Client: The target is a response regulator receiver modulated diguanylate cyclase from Magnetospirillum, possibly just one domain of it.

Target sequence: MVMTDPIRILIVDDEPANIQILHAAVSPLGPVQFARSGEQALKLARANPPDVVLLDVVMPDLDGFAVTRALRADPATAGMMVVLVSGSSADADVECGLESGADDFIAKPVAPALIRQRVRLLAELAHRRR

Starting nanobody: QVQLQESGGGLVQAGGSLRLSCAASGRTDSIRFMGWFRQAPGKEREFVATVYWSGGSTVYADFVKGRFTLSRDNAKNMVYLQMNSLKPEDTAVYYCGAKDLLLRRPLADFYQYWGQGTQVTVSS

In silico complex, binder last:
């Protein structure tokens, strides 16, 4: 457990209802930023670097795979923990996520306790490295 | 609980080959990634190769450069590391590792289950 370090979280989803669900689940862990598009996510990640990005796969401008690849290509954001959130857990979709460089992949519907546990784990592991 | 057991290590001359095997037993339905790390004396355990268990995609460390090939046999709960063109620098204890996370990052800290290790020694 990281005693005094709140976890900075960026939620990326083009649907406000999905953002509300994830926000309710993770807001006790630390400050949360929101993006409703892939381009907005990239801007926010650079301006206010999060520890963990919760990133929906299906979005109209840039899908979650494309956003992940863009985060990895920029040294300022390459180290961020990225969790893809998807309506599908078929192996092909998981493999696309892994090839894009995502750290974790969680199927919808998202159980609040599960996402909190994963965010804590990823943030703790990232902090041990820095 | 998942138990991992390595085999196939040994002494080989530079340029030679070895094939390492790792058997998984116990609660193997939880495994998401399974692969290999190595540790030379006085160094940290470093990533060698891993496979996404159900999908089959593999990730290799840069130093492998095509010399090692990871394969898996889901029916037998086995992973194999075929090591070719071995160099003295490859001398290490090789550890089989498994994790129940879909986390791609090749960090030993993310692996929960480990074998006891098998020694690979490459003589010059």
């Amino acid at each position: 457990m990281v005693m005094t370090d709140p976890i900075r979280i960026l939620i990326v989803d083009d649907e406000p209802a999905n953002i509300q669900i994830l926000h309710a689940a993770v807001s006790p862990l630390g400050p949360v930023q929101f993006a409703r598009s892939g381009e907005q996510a990239l801007k926010l990640a650079r301006a206010n670097p999060p520890d963990v990005v919760l990133l929906d796969v299906v979005m109209p401008d840039l899908d979650g795979f494309a956003v992940t690849r863009a985060l990895r290509a920029d040294p300022a954001t390459a180290g961020m923990m990225v969790v893809l959130v998807s309506g599908s857990s078929a192996d092909a979709d998981v493999e696309c996520g892994l090839e894009s460089g995502a750290d974790d992949f969680i199927a919808k519907p998202v159980a609040p306790a599960l996402i909190r546990q994963r965010v804590r784990l990823l943030a703790e592991l990232a902090h041990r490295r820095r | 609980q998942v138990q991992l057991q390595e085999s196939g290590g040994g002494l080989v001359q530079a340029g030679g080959s070895l094939r390492l095997s790792c058997a998984a037993s116990g609660r193997t339905d939880s495994i998401r990634f399974m692969g290999w790390f190595r540790q030379a004396p006085g160094k940290e355990r470093e990533f060698v190769a891993t496979v996404y268990w159900s999908g089959g995609s593999t990730v290799y460390a840069d130093f492998v450069k095509g010399r090692f090939t990871l394969s898996r046999d889901n029916a037998k709960n086995m992973v194999y590391l075929q090591m070719n063109s071995l160099k003295p620098e490859d001398t290490a204890v090789y550890y089989c590792g498994a994790k129940d996370l879909l986390l791609r990052r090749p960090l030993a800290d993310f692996y929960q289950y480990w074998g006891q290790g098998t020694q690979v020694t490459v003589s010059s």

Consultant: Every structure and binding outcome here comes from prediction, not measurement.

Client: Numbering each chain sequentially, what does S54R/L102I do to the nanobody?

Consultant: It is disfavored by the calculation. In the parent, CDR2's S54 hydrogen-bonds to target D91, and CDR3's L102 rests against target V94 and F105. The candidate has no reliable placement, and neither mutation can be blamed individually.

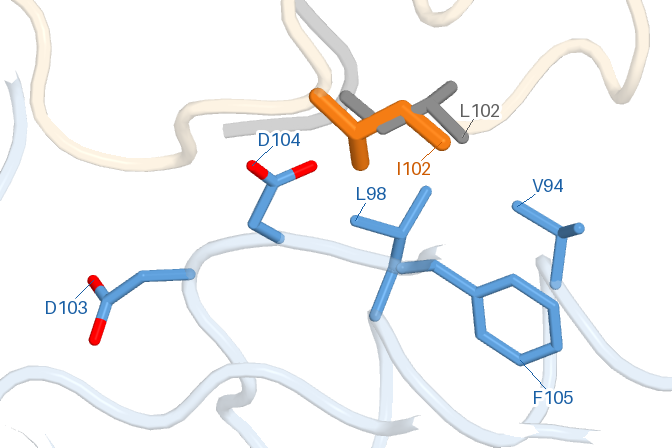
L102I near target V94, L98 and F105, with the old side chain gray, the new one orange and target residues blue. Here and below, any dashes link polar atoms that lie close in one sampled model; the text goes by what most predictions agree on, which may be fewer bonds.

Client: What about L103Q in CDR3?

Consultant: It outperforms in silico and becomes the parent. Leucine lay against target D103 and L122; glutamine hydrogen-bonds to that aspartate, and their backbones pair up too. A polar residue probably suits this charged loop better. Elsewhere, binder D100 gains a salt bridge with target R118, while CDR2 loses its hydrogen bonds to target D91.

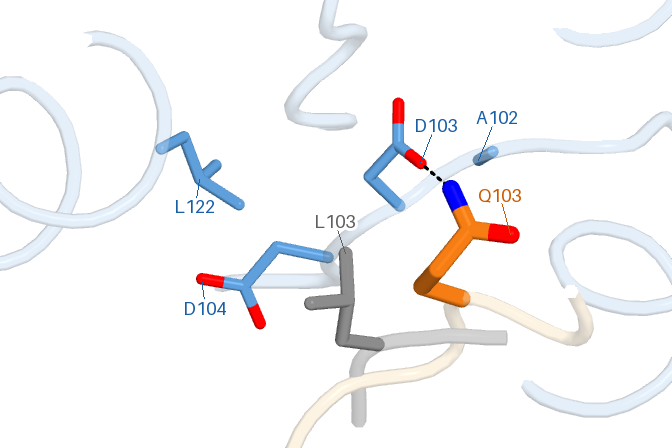
L103Q beside target D103 and L122.

Client: And Y52R/D109K?

Consultant: The pair is predicted to be strongly deleterious, with no dependable pose. CDR2's Y52 was covering target L98, and CDR3's D109 grazed target L125 and R128. Losing the ring could hurt, as could placing lysine near arginine.

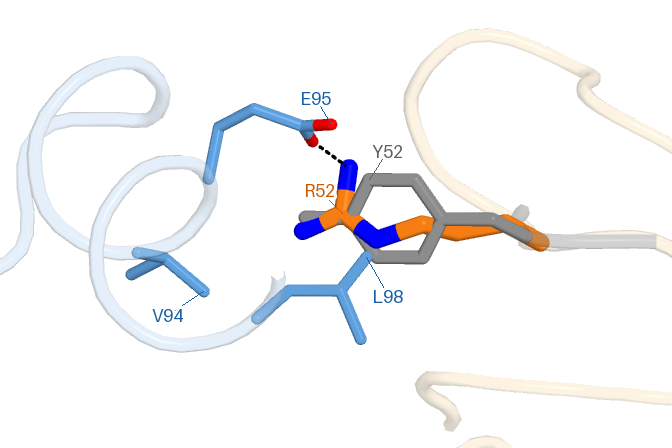
Y52R with target V94, E95 and L98.

Client: How does L102I fare alone, on this parent?

Consultant: It is superior by the score and is carried forward. Isoleucine keeps the backbone hydrogen bond to target D103 and the packing against target G97, L98 and A102 through F105, dropping only V94. Its branching may suit a strand-like backbone. The earlier setback could therefore reflect S54R or the different parent.

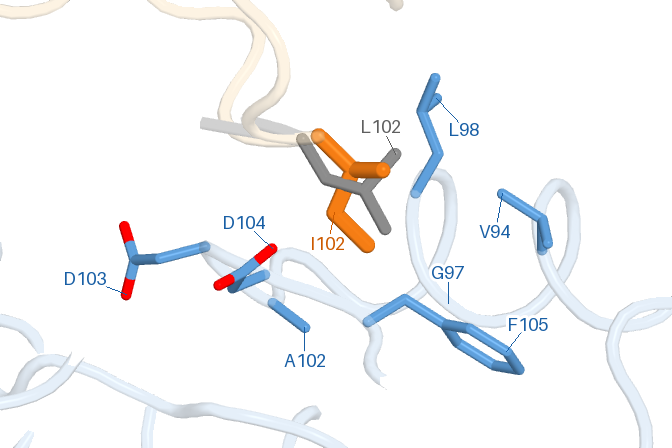
L102I among target G97, L98, D103 and F105.

Client: What comes of R32I/Q112Y?

Consultant: It underperforms badly in silico. CDR1's R32 leaned on target V94, while CDR3's Q112 only brushed target L121. No trustworthy complex emerges to show which change matters.

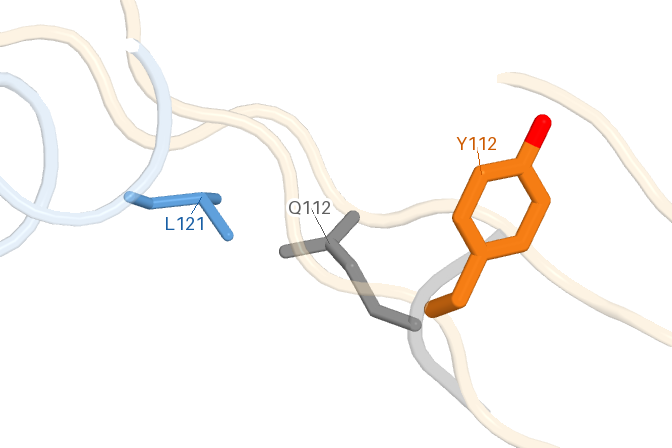
Q112Y near target L121, laid onto the parent's pose.

Client: Suppose we make I102S?

Consultant: The calculation strongly disfavors it, and the pose becomes uncertain. Isoleucine filled the space between target L98 and F105. Serine could still offer the backbone hydrogen bond, so the likely loss is nonpolar bulk.

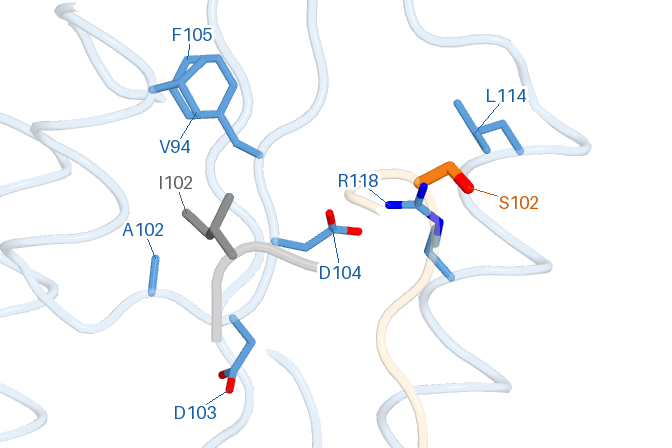
I102S laid onto the parent's pose, near target V94, D103 and F105.

Client: How about D100S/F110N/Q112L, all in CDR3?

Consultant: That candidate is far inferior by the score and cannot be placed reliably. It removes D100's salt bridge to target R118, the F110 ring lying on target M81 and L125, and Q112's marginal contact. Stripping the ring from a nonpolar patch is a plausible cause, though not isolated.

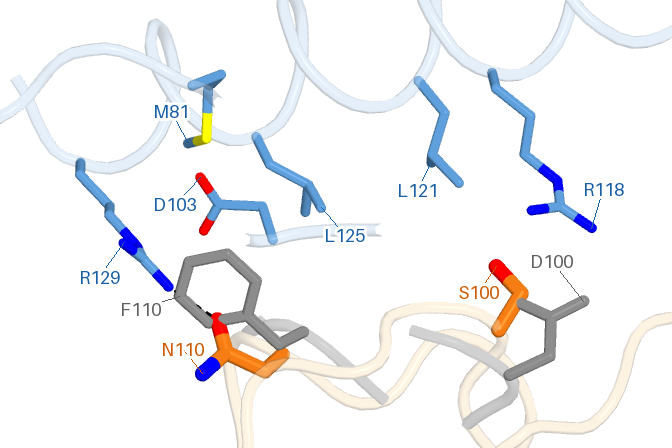
F110N and D100S with target M81, R118 and L125.

Client: And D100Q/L101N?

Consultant: It is predicted to be highly deleterious, again without a credible pose. Besides giving up the salt bridge to target R118, it puts a polar amide where L101 nestled against target D104 and L122. Either might contribute.

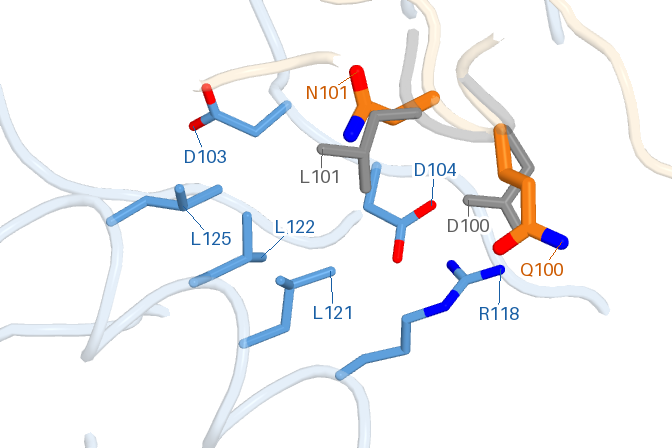
L101N and D100Q laid onto the parent's pose, near target D104, R118 and L122.

Client: What does L101V do by itself?

Consultant: It is heavily disfavored by the calculation, with no convincing docking. Valine is still hydrophobic, but shorter and branched nearer the backbone. I infer that leucine's reach and shape matter for meeting target L122.

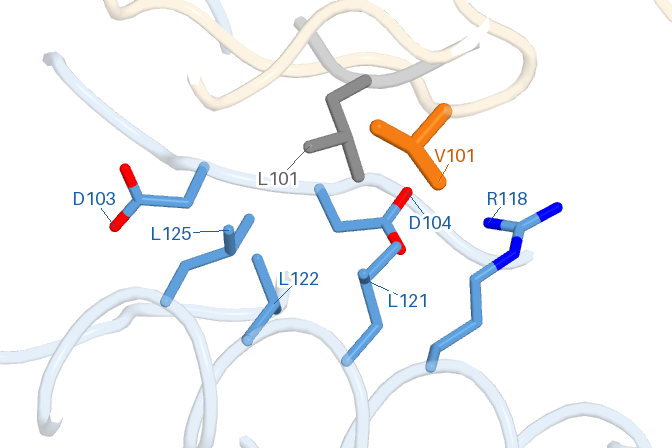
L101V facing target D104, L121 and L122.

Client: What happens with D100I/F110Y?

Consultant: This pair is predicted to be beneficial and becomes the parent. I100 packs against target R118 in place of the salt bridge, perhaps using arginine's nonpolar stem. Y110 stays on target L125 but leaves M81, and binder R32 gains a hydrogen bond to the target's F105 backbone. The credit is shared, but the salt bridge appears dispensable.

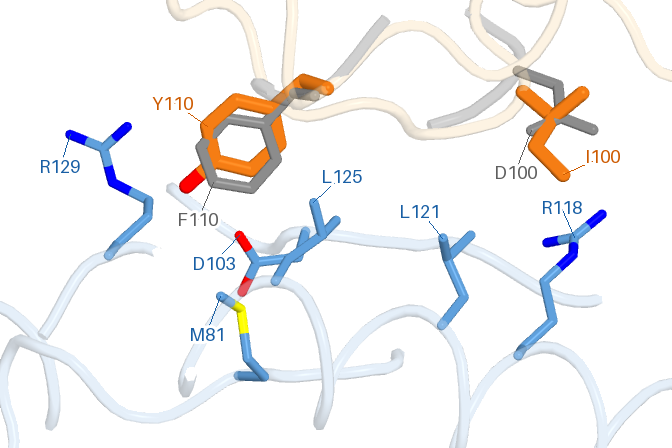
F110Y and D100I with target M81, R118 and L125.

Client: And Q103S?

Consultant: It is predicted to be neutral, so the parent stays. Serine loses glutamine's additional hydrogen bond to target D103 but preserves the backbone pairing, which suggests that the pairing matters more.

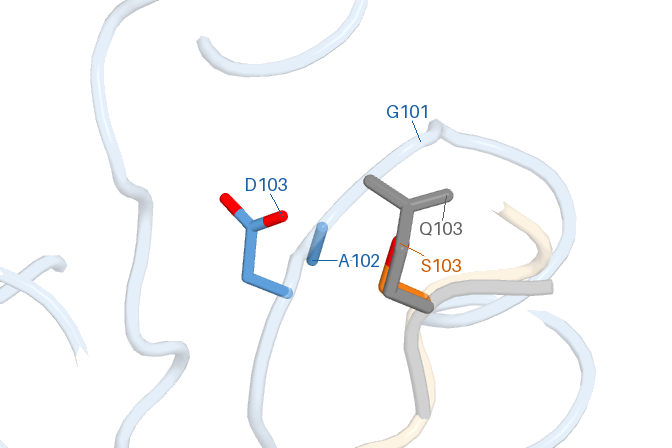
Q103S beside target A102 and D103.

Client: What about L107P in CDR3?

Consultant: It underperforms in silico. Leucine only skimmed target R129, and proline makes no lasting contact. However, binder Q103 loses its backbone bond to target D103, and binder R105 sits near the like-charged target R72. Proline's rigidity may be distorting the loop.

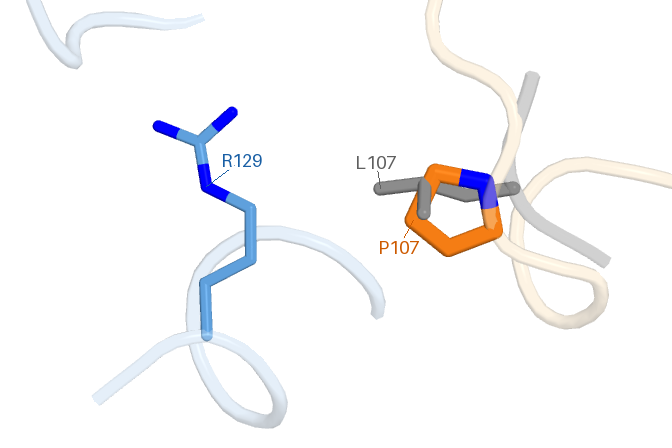
L107P near target R129.

Client: How does R32K/G55R/L107Q do?

Consultant: It is inferior by the score. CDR2's R55 gains a salt bridge with target E95, which glycine hardly reached, and Q107 grazes target R129 as leucine did. But K32 loses arginine's hydrogen bond to the target's F105 backbone, possibly outweighing the new charge pair.

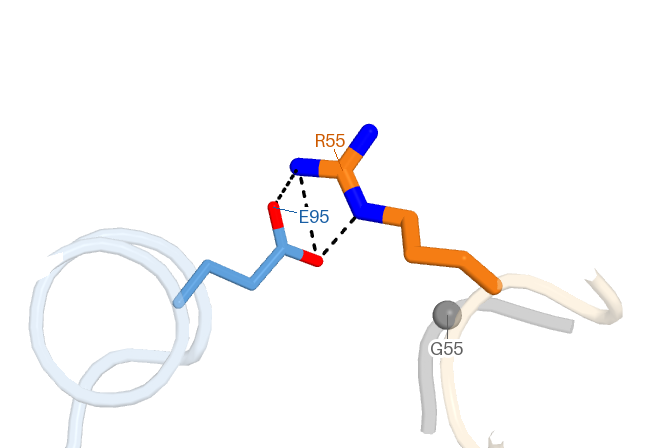
G55R beside target E95.

Client: And R32I alone?

Consultant: The calculation disfavors it. Isoleucine cannot supply a side-chain hydrogen bond to the target's F105 backbone and finds no stable contact instead. Together with the lysine result, this suggests that arginine's long reach and guanidinium group are useful here.

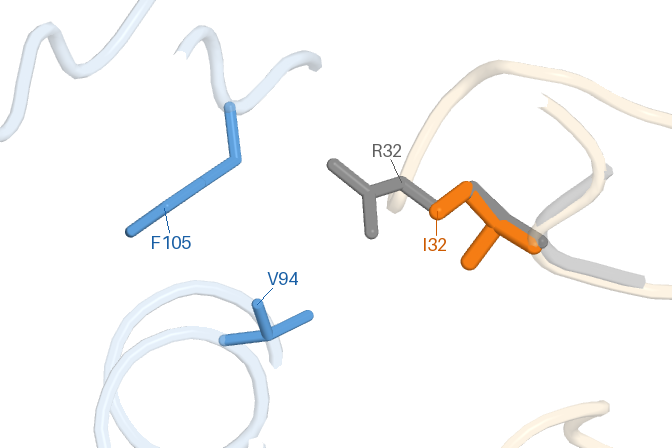
R32I with target V94 and F105.

Client: What of Y52F/Q103S/D109S?

Consultant: It outperforms in silico and is the new parent. F52 adds target V94 to tyrosine's contacts with E95 and L98, and S103 keeps the backbone pairing. S109 gives up a salt bridge with target R128. Binder R32 and S54 also settle against target V94 and D91, respectively. Q103S was neutral alone, so the gain may lie with the other mutations, which are not separated.

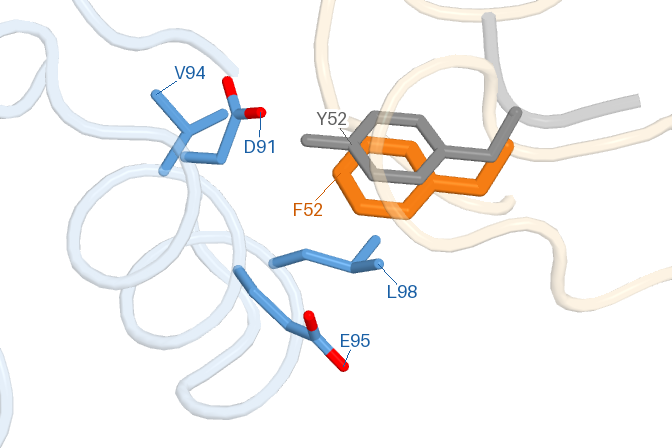
Y52F with target D91, V94, E95 and L98.

Client: And F52Y/I100D/P106Y?

Consultant: It is predicted to be deleterious. Y52 loses target V94, and binder S54 leaves target D91. D100 restores the salt bridge to target R118, while CDR3's position 106 makes no steady contact as either residue. This fits a preference for nonpolar residues at 52 and 100, without isolating either.

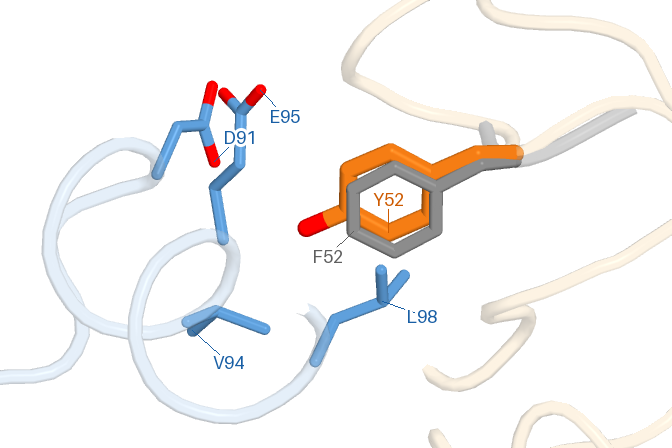
F52Y with target D91, V94, E95 and L98.

Client: Which design comes out best overall?

Consultant: The one carrying Y52F/D100I/L102I/L103S/D109S/F110Y. It is far superior to the start by the score, and its interface is confidently modelled.

Final sequence: QVQLQESGGGLVQAGGSLRLSCAASGRTDSIRFMGWFRQAPGKEREFVATVFWSGGSTVYADFVKGRFTLSRDNAKNMVYLQMNSLKPEDTAVYYCGAKILISRRPLASYYQYWGQGTQVTVSS

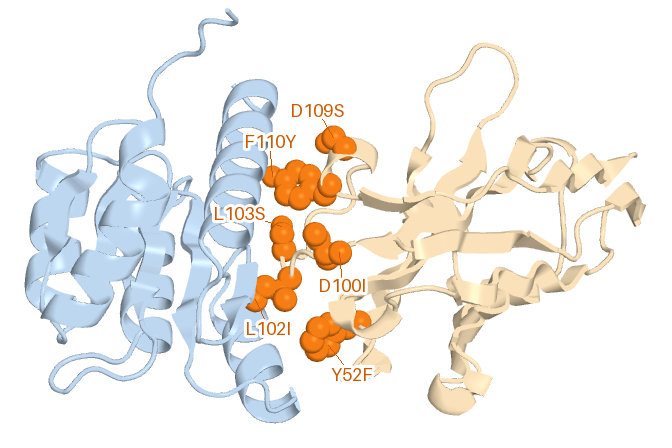
The final complex, with the target pale blue, the binder pale orange and side chains that differ from the start as orange spheres.

Client: So what does this target want from a binder?

Consultant: The predictions favor a CDR3 that pairs its backbone with target D103 and anchors itself with hydrophobic side chains. That means leucine at binder 101 against target L121 and L122, isoleucine at 102 beside target F105, and serine or glutamine at 103. Outside CDR3, they favor arginine at 32, reaching the target's F105 backbone.

With less certainty, since these changes came in groups, they favor isoleucine at binder 100 against target R118, an aromatic ring at 110 on target L125, and phenylalanine at 52 over target V94 and L98. Binder F33 and R104 also cover L98, though neither is varied.

They argue against shrinking binder 101 or 102, replacing R32, or putting proline at 107. Salt bridges alone are a poor guide: candidates that gain one with target E95 or R118 can fare worse, and the best predicted design has none.